Scientist: The target is a DUF3291 domain-containing protein from Bradyrhizobium: MVYVSMTGFRPKGVMQLPMFWWRTRSSFVQARRAPGNLLTAVRVIGGVYYTLTAWADPASMRRFVLAGAHLQATKSSSKLGTGWVFGYACDEIPDWDSVYELWKLHRREV

The starting design is a 93-residue minibinder: GESAEEIFRAIDELDDRYGTALMARHFFEAVSRAVEAARGDREAARRLVRGLMASNDAIRDEIRRSGDEGAPANLRAVDVFFRILQYFLDRLN

Structure prediction before any mutation:
């Protein structure tokens, strides 16, 4: 069983990018190095910053909530932008496009 | 002033394991689009770039104060962000 999370974040504009980078950089490092991480991938599509992670177990993914908590804290500050998340469980590590299509259908604003 | 080619070489030398180079490339493109959008108002474009420089400088200061073991890599990234901004500012003068 693989546990998957995709987070997308749209900054209000270019003025928010330096602070966005600063607030999120350690989350990528922590996710990639965390025990149980099977995948950490990032993309920028249409001005939205996506992070896709996959995990071997629910506890490992729950610890990643720290990185999602970074985006949620950033979203609750109206200065930076808007975030969305979606997560699910599946049988094997999915490809990016498969997760992205599901995320577009099921994402919830945070 | 520094050329775009020199800046992209510096971006390629950033630690790419964790998305820093990706962010730097996108930052270059995002600043370019914002400056182009303000094409008819060069002073507005200069204010935008200088505002970003101020934000970047504040982050540099915070990294220096943190004592974090990742500080050298973070300072290299902040330096590249500054070089991107200086590139656009030079072309607005």

Where does it sit?

Colleague: Against a helical stretch of the target, including V14, P18, W21, W22 and F28, and the strand residues V42, V44 and Y49. All structures and effects on binding here are computed rather than measured.

Scientist: Does changing the binder by N56F+F81W hurt or help binding?

Colleague: It is predicted to help, and this variant becomes the current lead. In binder helix 3, N56 has no stable partner, whereas F56 lies against target P18 and W21. Position 81, in helix 4, meets that tryptophan with either ring. The added nonpolar contact may explain the gain, though neither change is tested alone.

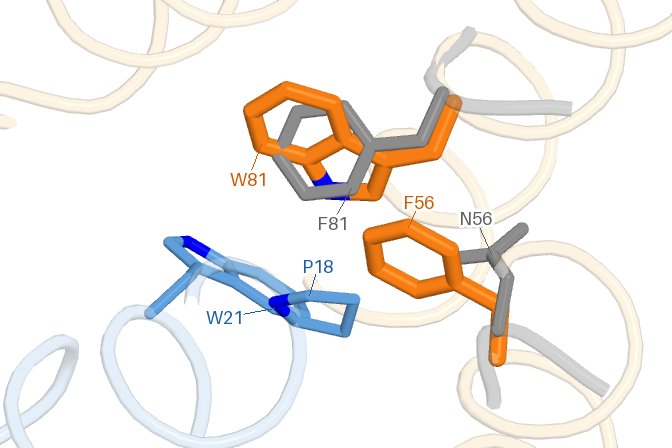
N56F+F81W beside target P18 and W21, with old side chains gray, new ones orange and target residues blue. Here and below, any dashes link polar atoms that lie close in one sampled model; only those that persist from model to model count as bonds in the text.

Scientist: Is H26K+N74A worse at binding than the current lead?

Colleague: No, it is predicted to be equivalent, so the lead stays. In helix 2, K26 keeps the histidine's contact with target V44 but loses Y49. In helix 4, position 74 trades target W22 for R25.

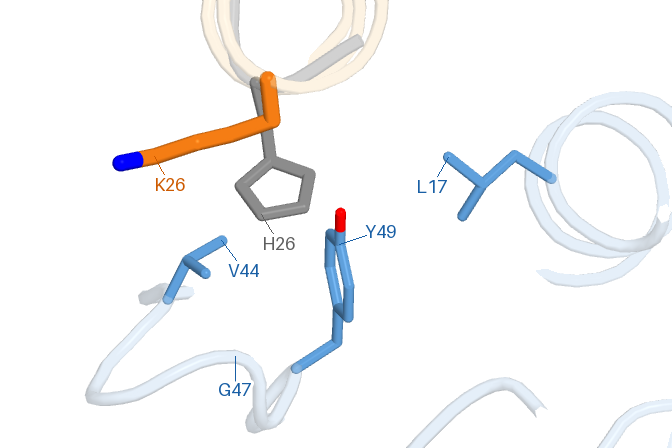
H26K near target L17, V44, G47 and Y49.

Scientist: After M23V+H26V+V78L, does the binder attach better?

Colleague: No, less well in the prediction. M23, in helix 2, spans target F20, W21 and Y49, while the shorter valine reaches only W21. Binder positions 26 and 78 keep their partners, so lost reach is a plausible cause.

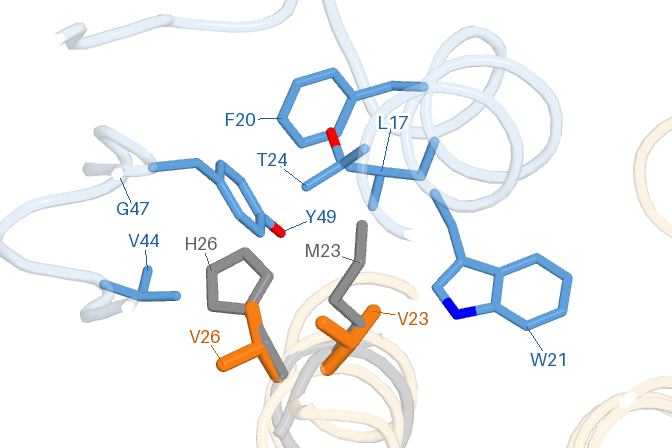
M23V and H26V near target F20, W21, V44 and Y49.

Scientist: Should I prioritize H26M+F56I+E62W when choosing binders to make?

Colleague: No, predicted binding falls. I56 retains target P18 but loses W21, perhaps for want of a broad ring. M26 exchanges target Y49 for G47, and W62, in helix 3, simply meets target W22 as the glutamate does.

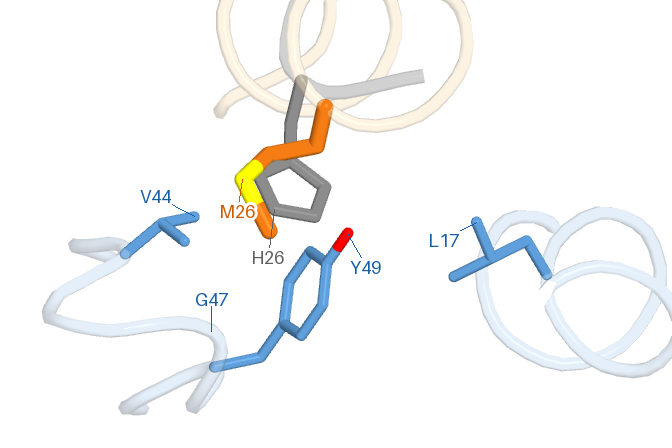
H26M near target V44, G47 and Y49.

Scientist: With H26I+D68W, would the complex be more or less stable?

Colleague: Less stable, as modelled. I26 loses target Y49, and loop position 68 gives up a salt bridge with target R25 to rest against V29. That nonpolar contact may not repay the lost charge pair.

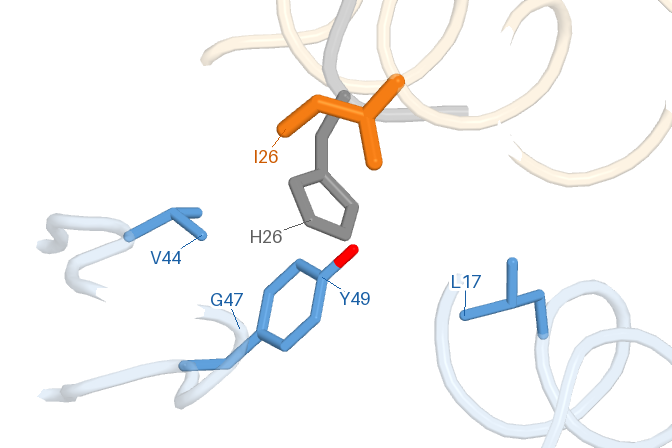
H26I near target V44 and Y49.

Scientist: Does L22F+L52E weaken or strengthen the association?

Colleague: It is predicted to weaken it greatly. F22, in helix 2, keeps the same strand partners. L52, in helix 3, nestles among target V14, M15 and P18; glutamate loses V14 and puts a charge on this greasy patch, which is probably costly.

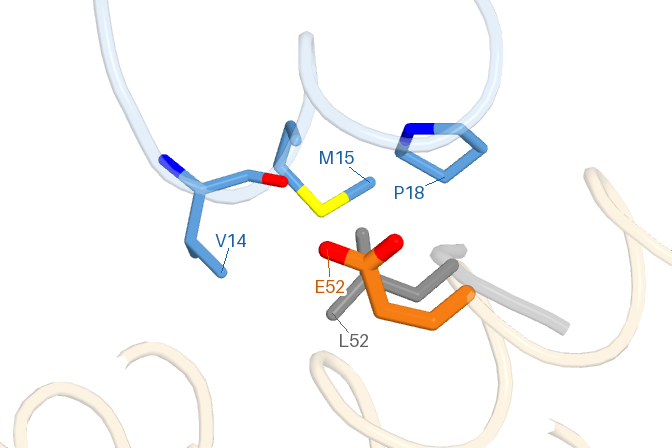
L52E beside target V14, M15 and P18.

Scientist: Does F56L+N74M hurt or help?

Colleague: It hurts predicted binding. M74 extends from target W22 to W21 and R25 as well, but L56 only grazes target P18 and loses W21. This again suggests that the phenylalanine fills space a smaller side chain cannot.

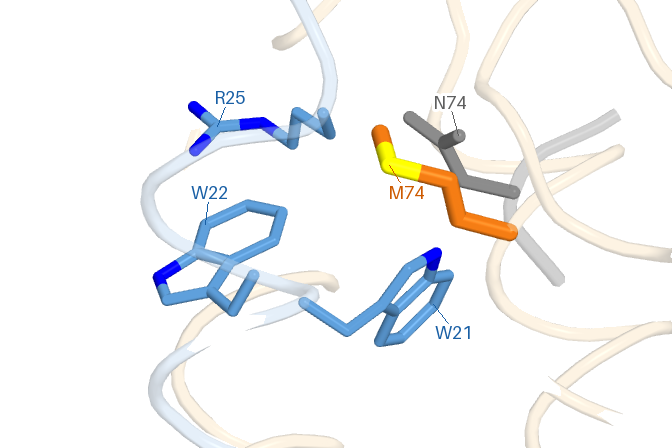
N74M beside target W21, W22 and R25.

Scientist: Is A30S+I63Y worse than the current lead?

Colleague: Yes, its computed binding is worse. S30, in helix 2, makes fuller contact with target V14, and Y63, in helix 3, meets target W22 as isoleucine does. The contacts don't explain the decline.

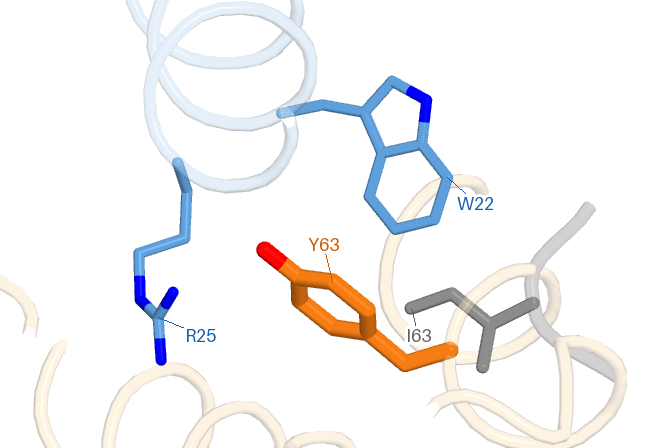
I63Y near target W22 and R25.

Scientist: Does the binder attach better after G19P+H26K+N74A?

Colleague: Yes, it is predicted to, and all three changes enter the current lead. In the binder's loop, G19 just brushes target F28, whereas proline sits against both F28 and V42. K26 again loses target Y49, and A74 makes only glancing contacts. Since H26K+N74A alone is neutral, the proline appears decisive in this combination, perhaps by adding nonpolar surface and stiffening the loop.

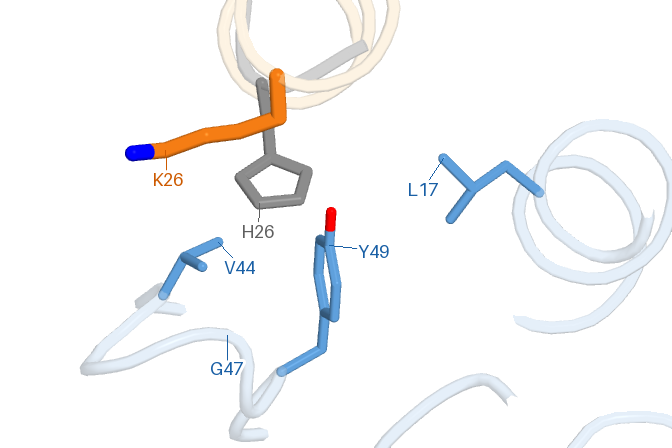
H26K beside target L17, V44, G47 and Y49.

Scientist: Should I prioritize D16G+F56Y+A74L?

Colleague: No, expected binding falls sharply. In the lead, D16 forms a salt bridge with target R25, and F56 covers target P18 and W21. The variant cannot be placed reliably on the target, so its contacts cannot tell us whether the missing charge, added hydroxyl or bulkier leucine matters.

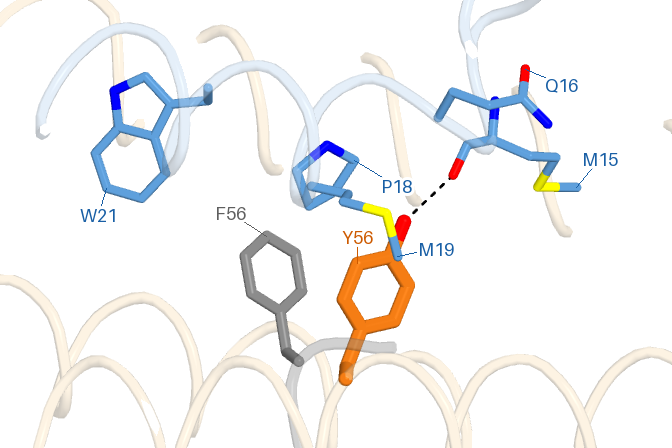
F56Y near target P18, M19 and W21.

Scientist: Would L22D+D68R+G70L make the complex more or less stable?

Colleague: Less stable, by prediction. D22 scarcely reaches the leucine's partner, target V44. Reversing the charge at binder position 68 removes a salt bridge with target R33, and loop residue L70 touches target V29 in place of glycine's backbone hydrogen bond to R25. Any of these could contribute.

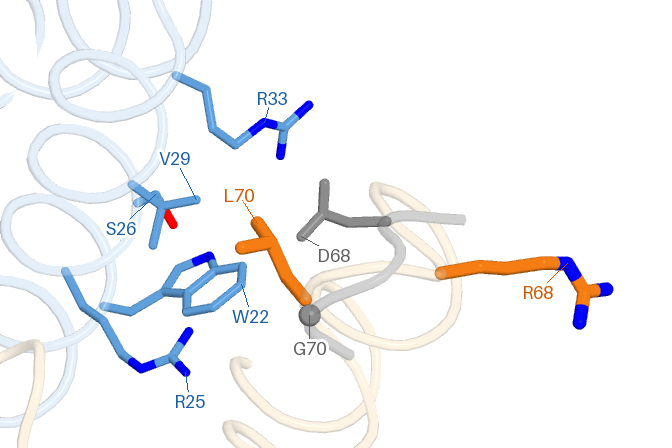
G70L and D68R near target R25, V29 and R33.

Scientist: Does L22V+A34L weaken or strengthen the association?

Colleague: Neither, as computed, so the lead is unchanged. V22 still meets target V44, suggesting that a smaller nonpolar residue suffices. L34, in helix 2, firms up a faint contact with target V14, without net benefit to the variant.

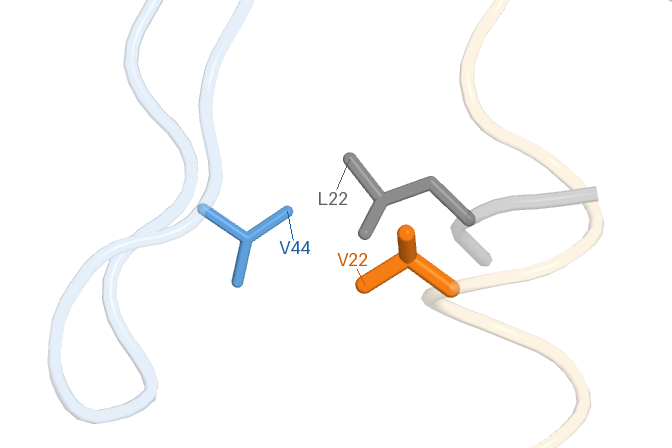
L22V beside target V44.

Scientist: Does T20Y+W81F hurt or help?

Colleague: It helps predicted binding, and the variant becomes the current lead. In helix 2, T20 touches and hydrogen-bonds to target W21. Tyrosine lies against both W21 and R25 of the target and hydrogen-bonds to the arginine instead. Binder D68 also replaces D16 as that arginine's salt-bridge partner. Position 81 returns to phenylalanine, still against target W21. The tyrosine's reach may be responsible, but it is not isolated.

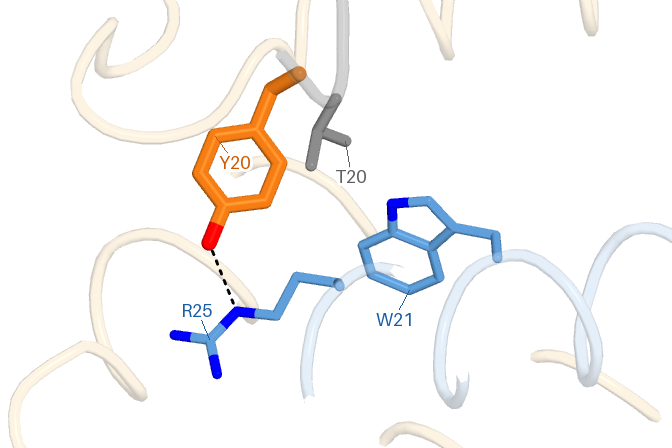
T20Y beside target W21 and R25.

Scientist: Is M23E+L52V worse than the current lead?

Colleague: Yes, it is predicted to bind worse. E23 gains a hydrogen bond to target W21 but loses Y49, and brings a charge among aromatic rings. V52 keeps the leucine's partners, though it may fill the space less well.

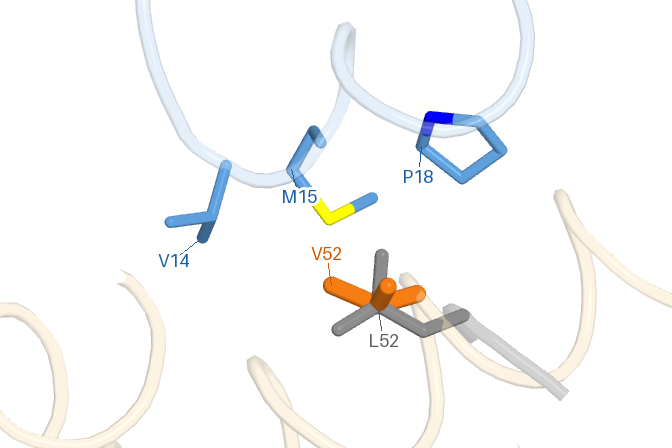
L52V beside target V14, M15 and P18.

Scientist: After L22F+L48Q+L52A, does the binder attach better?

Colleague: No, far less well in the model. In helix 3, A52 loses target M15, while Q48 leaves target V14 and hydrogen-bonds to the M15 backbone. F22 trades target V42 for R43. Thinner nonpolar cover from helix 3 probably outweighs the new bond.

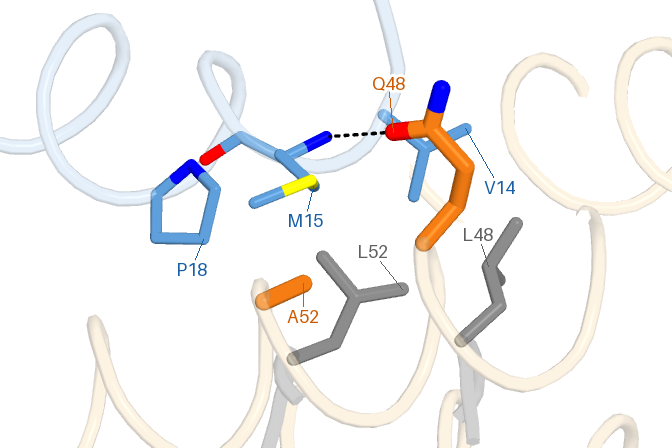
L52A and L48Q beside target V14, M15 and P18.

Scientist: Does Y18D+M23Q deserve priority?

Colleague: No, predicted binding drops steeply. Loop residue Y18 lies across target W21, R25 and F28, whereas aspartate offers only a salt bridge to R25. Q23 keeps the methionine's partners and adds a hydrogen bond to target Y49. The polar gains apparently cannot replace the lost nonpolar surface.

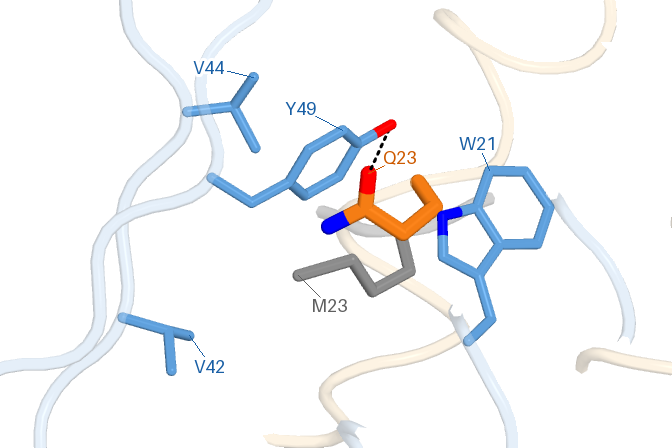
M23Q near target W21, V42, V44 and Y49.

Scientist: With E69R+A77R, would the complex be more or less stable?

Colleague: Much less stable, as predicted. Loop position 69 loses its salt bridge with target R33, and position 77, in helix 4, loses its light touch on target W21. Neither new arginine finds a lasting partner, and binder G70's hydrogen bond to target R25 disappears. Added positive charge probably suits this arginine-bearing surface poorly.

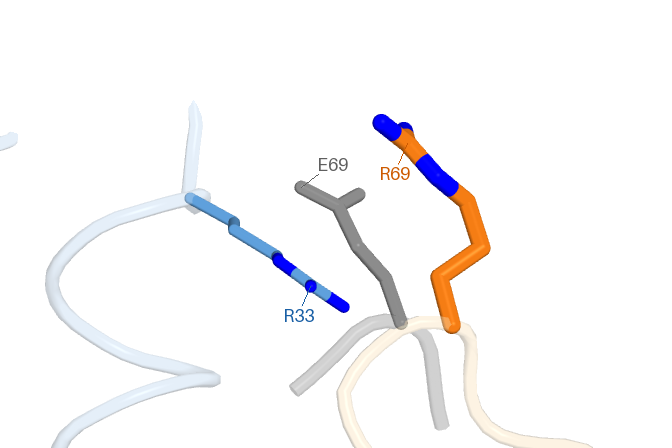
E69R near target R33.

Scientist: Which design is best overall?

Colleague: The one carrying G19P+T20Y+H26K+N56F+N74A. It is predicted to bind far better than the start, with a confidently modelled interface: GESAEEIFRAIDELDDRYPYALMARKFFEAVSRAVEAARGDREAARRLVRGLMASFDAIRDEIRRSGDEGAPAALRAVDVFFRILQYFLDRLN

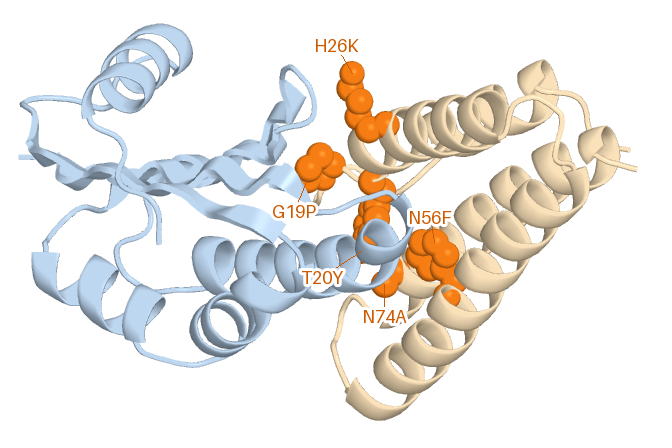
The final complex, with the target pale blue, the binder pale orange and side chains that differ from the start as orange spheres.

Scientist: What does this target want from a binder?

Colleague: The predictions favor aromatic and nonpolar side chains around target W21, supplied by binder Y18, Y20, M23, F56, V78 and F81, and a proline at binder position 19 against target F28 and V42. They favor leucines at 48 and 52 over the target's V14, M15 and P18 patch, with binder I59 and I63 against target W22. Acidic residues at 68 and 69 complement target R25 and R33. Binder positions 22, 26, 34 and 74 tolerate some variation.

Because changes come in groups, blame on any one is tentative. Still, the predictions favor avoiding a charged or smaller residue at 52, shorter or polar replacements for M23, loss of the rings at 18 and 56, and arginine at 68, 69 or 77.